Nanobody substitutions against a phage DUF458 domain-containing protein

The starting design is a nanobody of 120 residues that sits against the helical face of its target, a DUF458 domain-containing protein from unclassified Caudoviricetes. Every structure and binding effect described here is a computed estimate, and none has been measured.

Target: MLRTAVLEEVRAYLGTVSEESRVYIGCDSSRHKDRDGNWMANYTTAIVVHNIDENGLGHGCRVFCDTHKLQDYDQRHDRPAMRMMQEAYHAVEAYQQLEDELIMREVEVHLDVNADPKHGSNCAMSMTMGYVRGVTGRDVMIKPDAFAASYAADHAVRGKFRVLQ

Starting design: DVQLVESGGGLVQPGGSLRLSCAASGDISSFIFTGWYRQAPGKQRELVATIFSNGYTAYADSVKGRFTISRDNAKNTVYLQMNSLRPEDTAVYYCNAVGTTPDGTYGSYWGQGTLVTVSS

Folding the sequences together gives this model.
Amino acid sequence: MLRTAVLEEVRAYLGTVSEESRVYIGCDSSRHKDRDGNWMANYTTAIVVHNIDENGLGHGCRVFCDTHKLQDYDQRHDRPAMRMMQEAYHAVEAYQQLEDELIMREVEVHLDVNADPKHGSNCAMSMTMGYVRGVTGRDVMIKPDAFAASYAADHAVRGKFRVLQ
Amino acid sequence: DVQLVESGGGLVQPGGSLRLSCAASGDISSFIFTGWYRQAPGKQRELVATIFSNGYTAYADSVKGRFTISRDNAKNTVYLQMNSLRPEDTAVYYCNAVGTTPDGTYGSYWGQGTLVTVSS
């Protein structure tokens, strides 16, 4: 779940922009070892608001991020599938927390997945896309066009906004 | 701490059935998703089936129509009903669960595995 402070900031900002504004929700993960040698996964959820006024004119994007740690004990068996499912869950959870604010807006959910049939993750890709569409009813985007998921990993904290077309 | 215990593995003839169980105990408030993985000798571990907290289920193509994943929330137990078993289903089956602890952290947990052998 998004922390309360992040959620309140998103709600406040959505209250300042028109309903023509578009929202993109994604989650991405990264892994690192802690000091004891155990693998950890960081899951960063990003909410991207493309500010569009009543006349359809864009005024840039604002990015909100929240990060959660997951302890990952078995790297030999932690295939991309488990991380894809967790990323999809976090994106859906953030959507559900904001659903009242999003009901009249266009929303896309972005998944950090590749359509590569050779990686044994095709089952998880189908599962996560079906899960997101089934729960949210919204459009789902995967790589390479899923910028919100990729943005969640490392670039959001650098304070850069990207203008959406 | 969260513990997952698989049971129900064994030796079965081709065409037979087995039901695997994955019982969870410890400090977990809710599962986000639970899945079954399998690893045959000399092969990588692969996802077989998963069930999400909202009840959504999905299966690997190789087991669709033969395997069914289900959950009993009162018992914190997830099941894999395996029907029409084939020699290719021979593997160690592992349960994985991801869930929240009462303090709001996320955990990913694995069982020890249960061996399924499909052989005449």

Numbering runs sequentially along each chain, without an antibody scheme. The binder's CDR1 lies on the target helix bearing Met82, Met85, Gln86 and Tyr89, while CDR2 spans Met85 and a second helix bearing Met127, Gly130 and Tyr131. CDR3 touches the target's Met82, Leu70 and His90. In the binder's framework, Leu47 rests on Met85 and Met127, and Arg45 hydrogen bonds to the target's His77. Substitutions are always in the binder, and each design is built on and compared with the incumbent, the best design so far.

The first design changes phenylalanine 52 to proline and tyrosine 56 to phenylalanine in CDR2, and asparagine 96 to histidine in CDR3. Phe52 lies against the target's Met85 and Tyr131, Tyr56 covers Gly130 and Tyr131, and Asn96 grazes Met82. The combination is predicted to weaken binding, and yields no reliable complex. Proline removes an aromatic ring and constrains the backbone, but its effect cannot be separated from the others.

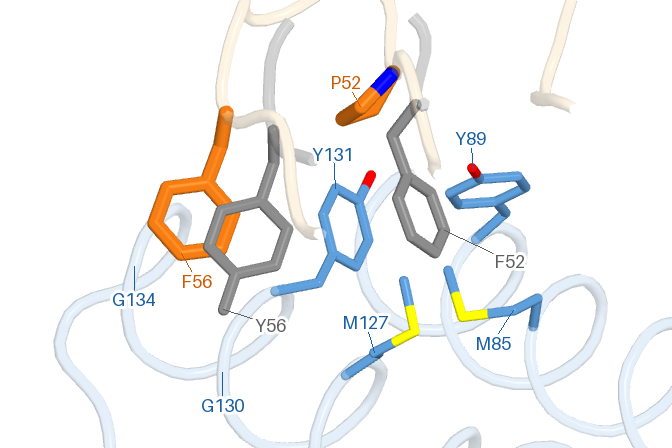
Tyrosine 56 to phenylalanine and phenylalanine 52 to proline near target Met85, Gly130 and Tyr131, with old side chains gray, new ones orange and target residues blue. Here and below, any dashes link polar atoms that lie close in one sampled model; the text counts only contacts that most of the models share.

Next come serine 53 to valine in CDR2 and serine 108 to phenylalanine in CDR3. Ser53 brushes the target's Tyr89, and Ser108 contacts Met82. This design underperforms badly in silico, with no dependable placement on the target. Both substitutions put hydrophobic bulk where a small hydroxyl side chain sits, so crowding at either site is possible.

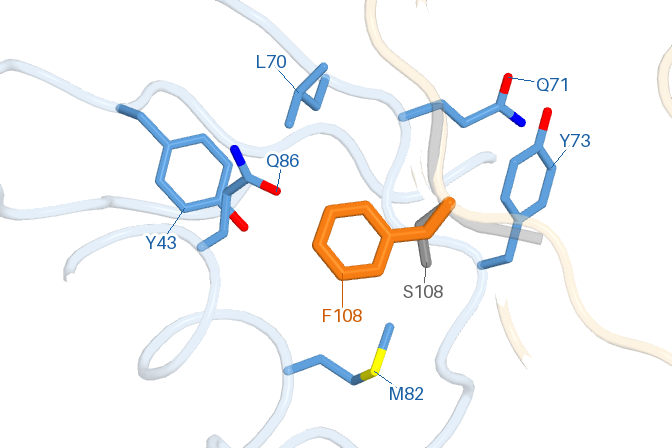
Serine 108 to phenylalanine, with target Leu70, Tyr73 and Met82.

Another design combines phenylalanine 33 to tyrosine in CDR1 with valine 98 to leucine and tyrosine 106 to histidine in CDR3. Phe33 covers the target's Met82, Met85 and Gln86, Val98 meets Met82, and Tyr106 rests on Leu70 and His90. The set is predicted to be damaging. Its binding mode is uncertain, so contacts cannot show which substitution matters.

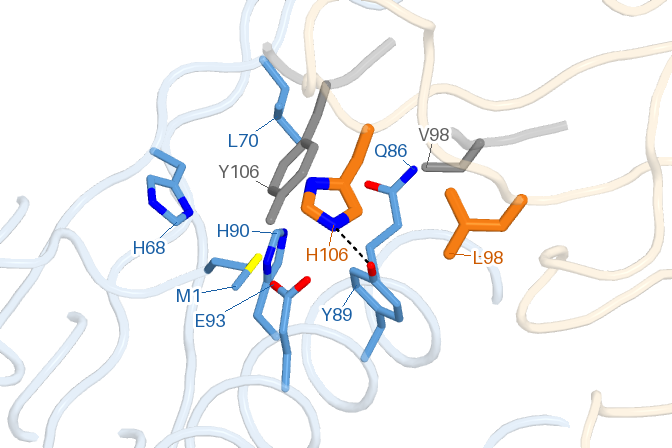
Tyrosine 106 to histidine and valine 98 to leucine, with target Leu70, Gln86 and His90.

Phenylalanine 33 to isoleucine is then paired with phenylalanine 52 to tyrosine. Both original rings contact the target's Met85, with Phe33 also on Met82 and Gln86, and Phe52 on Tyr131. Predicted binding weakens, and no convincing complex forms. Methionine packs well against aromatic faces, so losing one ring or making the other more polar could disturb this patch.

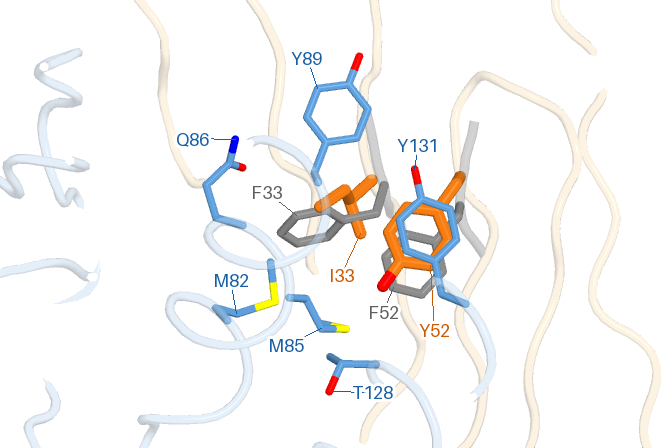
Phenylalanine 33 to isoleucine and phenylalanine 52 to tyrosine, around target Met82, Met85 and Tyr131.

Tyrosine 56 to histidine and serine 108 to threonine alter residues that touch the target's Gly130 and Tyr131, and its Met82, respectively. The pair underperforms in silico and cannot be placed with confidence. Glycine leaves a flat spot on a helix, which histidine may cover less well than tyrosine, though threonine could also be responsible.

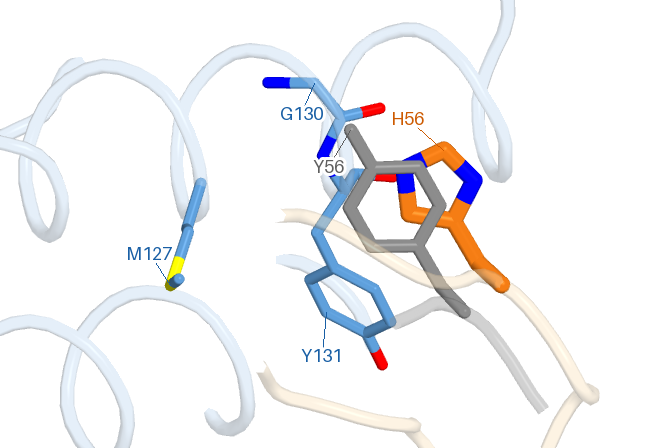
Tyrosine 56 to histidine, with target Met127, Gly130 and Tyr131.

Asparagine 96 to tyrosine is tried alone, at a CDR3 position that only just reaches the target's Met82. It is predicted to strengthen binding and becomes the incumbent. Tyr96 contacts both Met82 and Met85, and the binder's Tyr37 also settles on Met82 while its Val98 moves off. The ring probably fills hydrophobic space that the short, polar asparagine leaves open.

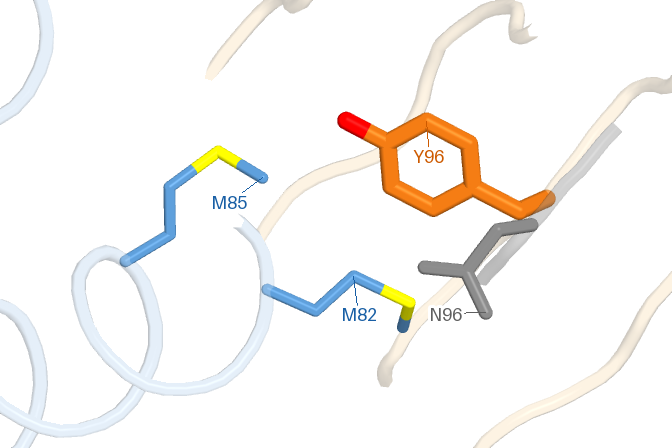
Asparagine 96 to tyrosine, beside target Met82 and Met85.

The next design has isoleucine 32 to aspartate in CDR1, asparagine 54 to glutamine in CDR2 and serine 108 to leucine in CDR3. Ile32 leans on the target's Tyr89, Asn54 skims Tyr131 and Val135, and Ser108 now lies against Tyr73. It outperforms the incumbent in silico, and all three substitutions carry forward.

Asp32 keeps the Tyr89 contact and hydrogen bonds to the target's Gln86. Gln54 hydrogen bonds to Gln96 and Tyr131 while lying against Tyr131 and Val135, and Leu108 contacts both Tyr73 and Met82. Elsewhere in the binder, Ser53 bonds to Tyr89, Tyr56 reaches Gly134, and Tyr106 trades His68 and His90 for Tyr73. Polar links around the hydrophobic center plausibly help, but this comparison cannot divide the credit.

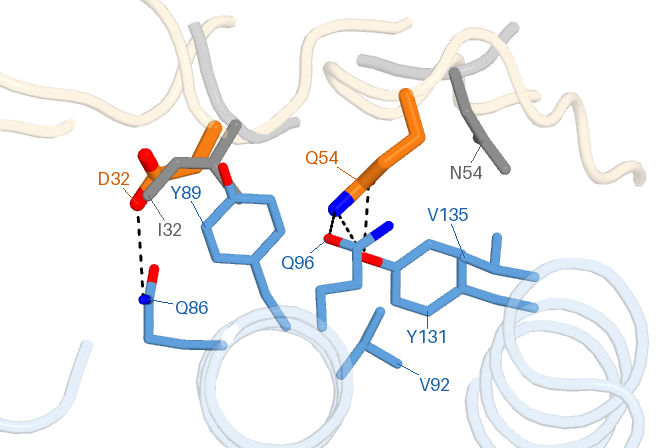
Asparagine 54 to glutamine and isoleucine 32 to aspartate, with target Gln86, Tyr89, Gln96 and Tyr131.

Threonine 50 to methionine, glutamine 54 to isoleucine and glycine 107 to isoleucine follow. Thr50 touches the target's Met85, Gln54 bonds to Gln96 and Tyr131, and Gly107 lightly meets Tyr73. Together they are predicted to be severely damaging, leaving no credible complex. Isoleucine cannot make glutamine's side-chain hydrogen bonds, and the other two substitutions add bulk that may not fit.

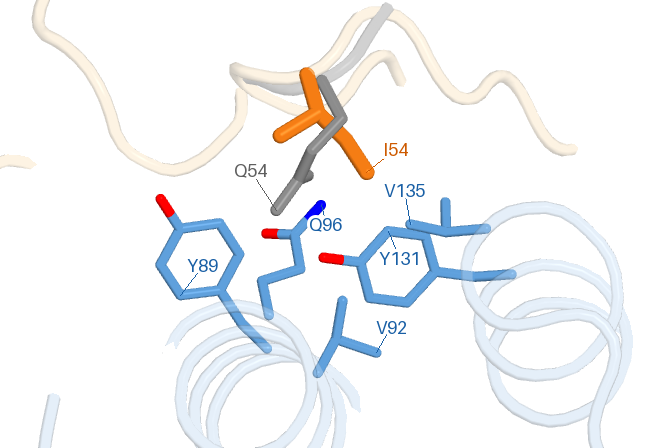
Glutamine 54 to isoleucine, laid onto the earlier design's pose near target Gln96, Tyr131 and Val135.

Glutamine 54 to serine changes only the residue that bridges the target's Gln96 and Tyr131 and rests on Val135. Binding is predicted to weaken sharply. Ser54 makes neither hydrogen bond and scarcely reaches Tyr131 or Val135, and the binder's Tyr106 leaves Tyr73. A polar group alone is apparently insufficient without the length to deliver it.

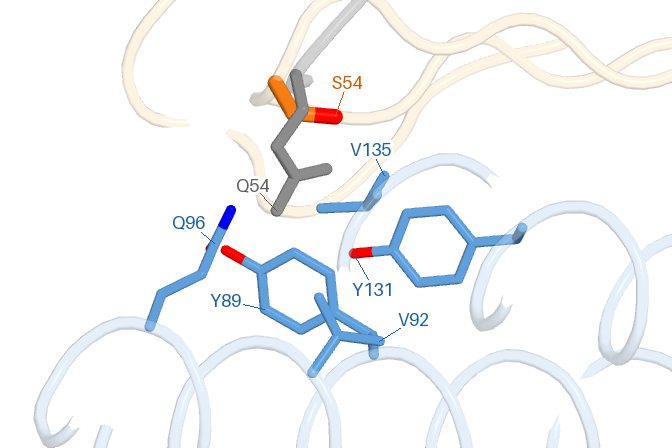
Glutamine 54 to serine, with target Gln96, Tyr131 and Val135.

Phenylalanine 52 to tyrosine is next combined with tyrosine 96 to arginine. Phe52 contacts the target's Met85 and Tyr131, and Tyr96 sits on Met82. The design falls far below the incumbent in silico and has no trustworthy pose. A charge beside the methionines is a likely burden, although the added hydroxyl may contribute.

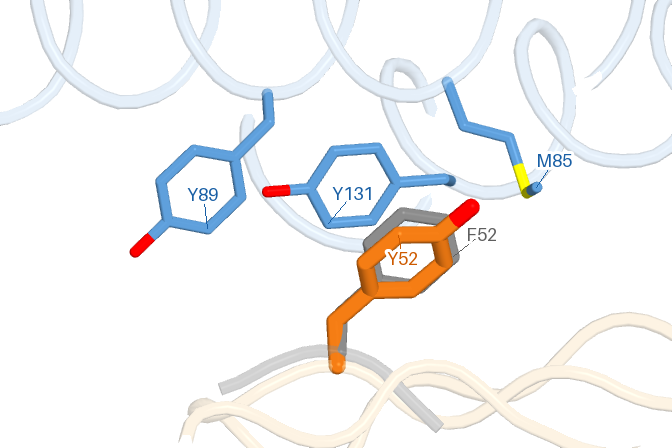
Phenylalanine 52 to tyrosine, overlaid on the earlier design's pose with target Met85, Tyr89 and Tyr131.

Phenylalanine 33 to serine, glutamine 54 to leucine and tyrosine 56 to phenylalanine are made together. Phe33 covers the target's Met85 and Gln86, and Gln54 bonds to Gln96 and Tyr131. Tyr56 lies across Gly130, Tyr131, Gly134 and Val135, hydrogen bonding to the Gly130 backbone. The result is predicted to be very damaging, with no reliable placement. An aromatic ring and hydrogen-bonding groups disappear at once, and any of these losses could matter.

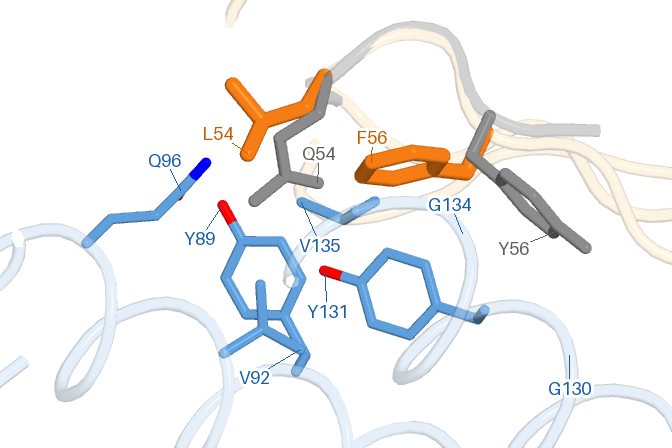
Tyrosine 56 to phenylalanine and glutamine 54 to leucine, laid onto the earlier design's pose near target Gln96, Gly130 and Tyr131.

Tyrosine 96 to aspartate replaces only the ring resting on the target's Met82. It is predicted to weaken binding greatly, and the complex becomes uncertain. Aspartate offers little nonpolar surface, and burying its charge against methionine is probably costly.

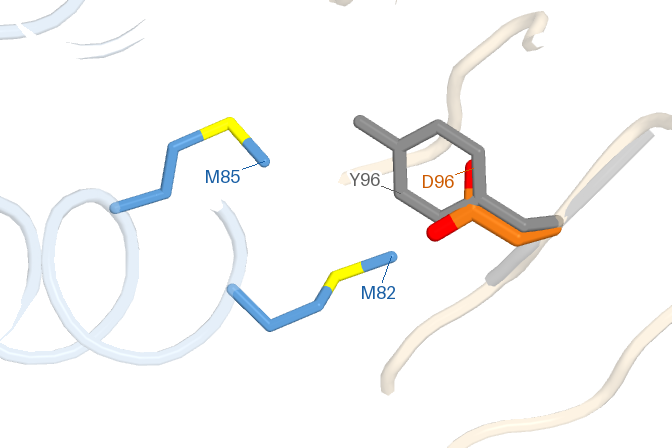
Tyrosine 96 to aspartate, overlaid on the earlier design's pose beside target Met82 and Met85.

Glutamine 54 to asparagine shortens the side chain that bonds to the target's Gln96 and Tyr131, while keeping its amide. This design underperforms in silico. Asn54 only brushes Gln96, Tyr131 and Val135, and the binder's Tyr106 again loses Tyr73. Reach seems to be the issue, and this isolated reversal suggests that glutamine accounts for some of the earlier gain.

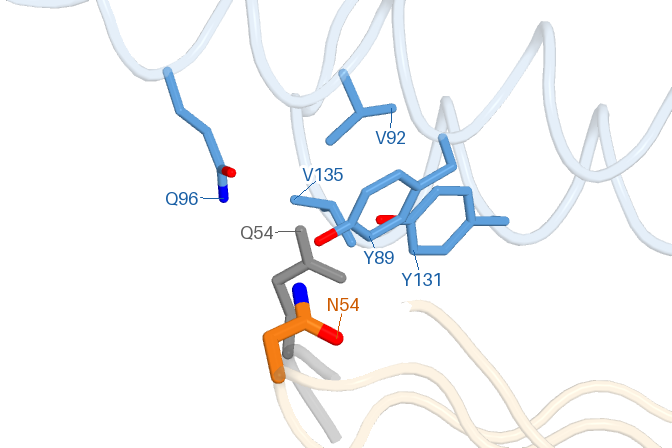
Glutamine 54 to asparagine, with target Gln96, Tyr131 and Val135.

Phenylalanine 52 to tyrosine and alanine 58 to serine each add a hydroxyl to CDR2. Phe52 touches the target's Met85 and Tyr131, and Ala58 touches Met127. The pair is predicted to be highly damaging and gives no dependable complex. These nonpolar contacts may exclude water without offering hydroxyls a partner. Tyr52 recurs in weaker designs, but never as the sole substitution.

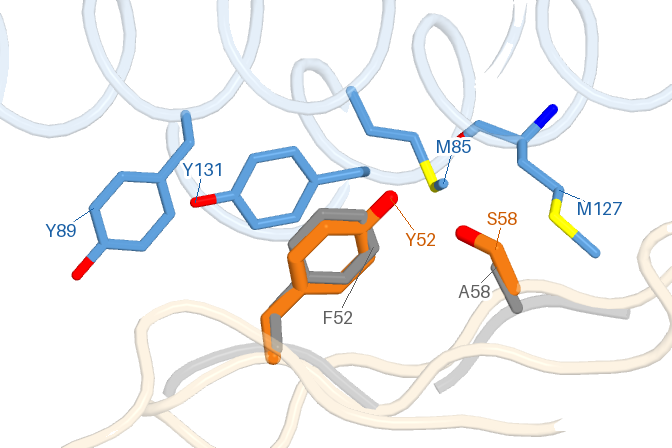
Phenylalanine 52 to tyrosine and alanine 58 to serine, laid onto the earlier design's pose with target Met85, Met127 and Tyr131.

Valine 98 to threonine and tyrosine 106 to serine both lie in CDR3. Val98 grazes the target's Met82 and Gln86, while Tyr106 contacts Leu70, Tyr73 and Gln86 and hydrogen bonds to Gln86. The pair is predicted to be advantageous, making this the new incumbent.

Thr98 now rests on Leu70 and Gln86 and supplies a hydrogen bond to Gln86. Ser106 bonds to the target's His68 and pairs backbone to backbone with Gln71. The binder's Leu108 exchanges its packing on Tyr73 for backbone bonds with Gln71 and Tyr73, and its Tyr96 again meets Met85. Removing the large ring may let CDR3 lie along the target's strand while threonine takes over at Gln86, though neither substitution is isolated.

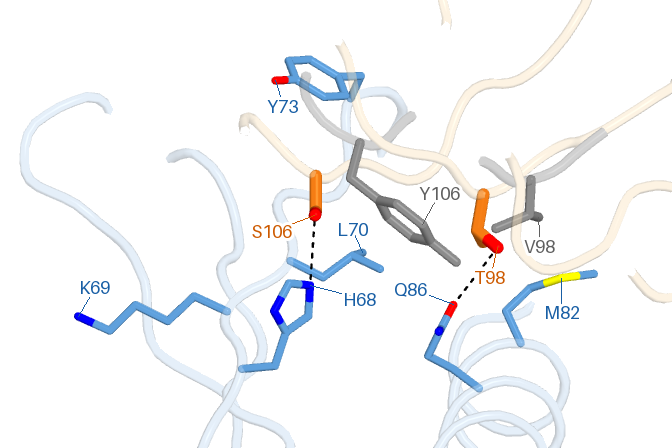
Tyrosine 106 to serine and valine 98 to threonine, with target His68, Leu70 and Gln86.

Glutamine 54 to serine is tried on this new background, where Gln54 still bonds to the target's Gln96 and Tyr131. The design underperforms in silico. Serine again loses those bonds and hardly contacts Tyr131 or Val135, and the binder's Arg45 leaves His77. The remodelled CDR3 apparently does not remove the need for reach here.

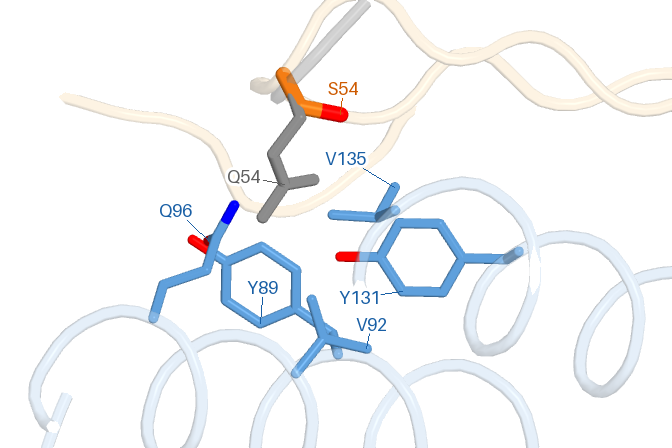
Glutamine 54 to serine, near target Gln96, Tyr131 and Val135.

Aspartate 32 to asparagine joins tyrosine 96 to leucine and tyrosine 109 to histidine. Asp32 bonds to the target's Gln86 and touches Tyr89, Tyr96 covers Met82 and Met85, and Tyr109 in CDR3 lies on Tyr73. Predicted binding is much weaker. Asn32 keeps the same contacts, but Leu96 has no consistent partner and His109 only skims Tyr73. The binder's Leu108 loses its backbone bonds, and its Thr98 no longer packs against Gln86. New contacts of Ser106 with Leu70 and Leu108 with Tyr73 do not compensate. The lost tyrosines are the likelier cause.

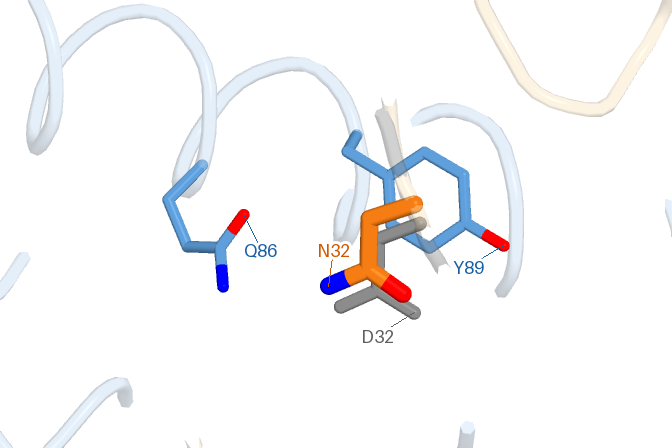
Aspartate 32 to asparagine, with target Gln86 and Tyr89.

Threonine 98 to asparagine alters a residue that bonds to the target's Gln86 and lies against both it and Leu70. The substitution is predicted to be damaging. Asn98 retains the hydrogen bond but not the packing, and the binder's Leu108 loses its backbone bond to Tyr73, although Ser53 gains packing on Tyr89 and Ser106 on Leu70. Threonine probably fits because it offers both a hydroxyl and a methyl group.

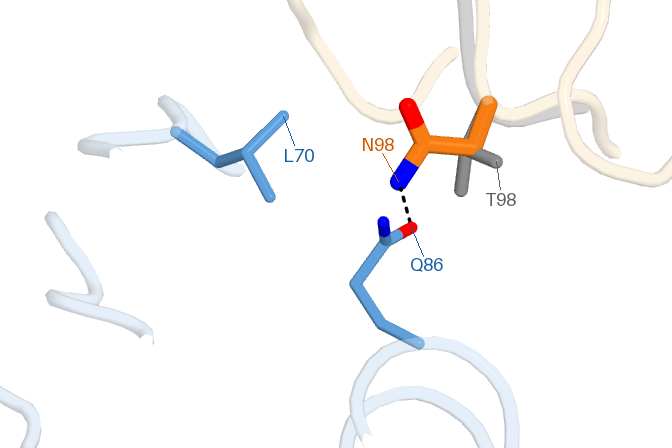
Threonine 98 to asparagine, beside target Leu70 and Gln86.

The best design overall carries Asp32, Gln54, Tyr96, Thr98, Ser106 and Leu108. It far outperforms the starting design in silico, and its interface is modelled with confidence.

Final design: DVQLVESGGGLVQPGGSLRLSCAASGDISSFDFTGWYRQAPGKQRELVATIFSQGYTAYADSVKGRFTISRDNAKNTVYLQMNSLRPEDTAVYYCYATGTTPDGTSGLYWGQGTLVTVSS

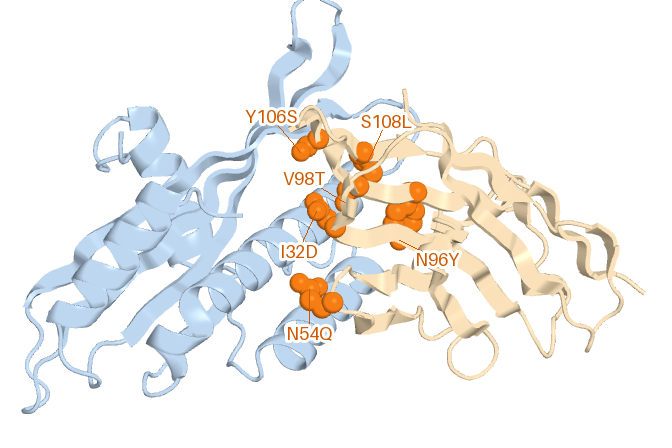
The whole final complex, with the target pale blue, the binder pale orange and side chains that differ from the start as orange spheres.

Against this target, the predictions favor a nonpolar, aromatic center with precisely placed polar groups around it. The target's Met82, Met85, Met127 and Tyr131 are covered by the binder's Phe33, Leu47, Thr50, Phe52, Ala58 and Tyr96, while its Tyr56 lies over Gly130 and Gly134. Single substitutions give the clearest support to tyrosine at binder position 96, glutamine at 54 to reach Gln96 and Tyr131, and threonine at 98 to combine packing with a bond to Gln86. Combined substitutions also favor aspartate at 32, serine at 106 and leucine at 108, with the CDR3 backbone pairing with the target's Gln71 and Tyr73.

The predictions argue against aspartate at 96, shorter side chains at 54, and asparagine at 98. More tentatively, since the evidence comes from combinations, they discourage replacing Phe33, Phe52, Tyr56 or Tyr109, or adding hydroxyls to the nonpolar center at 52 and 58.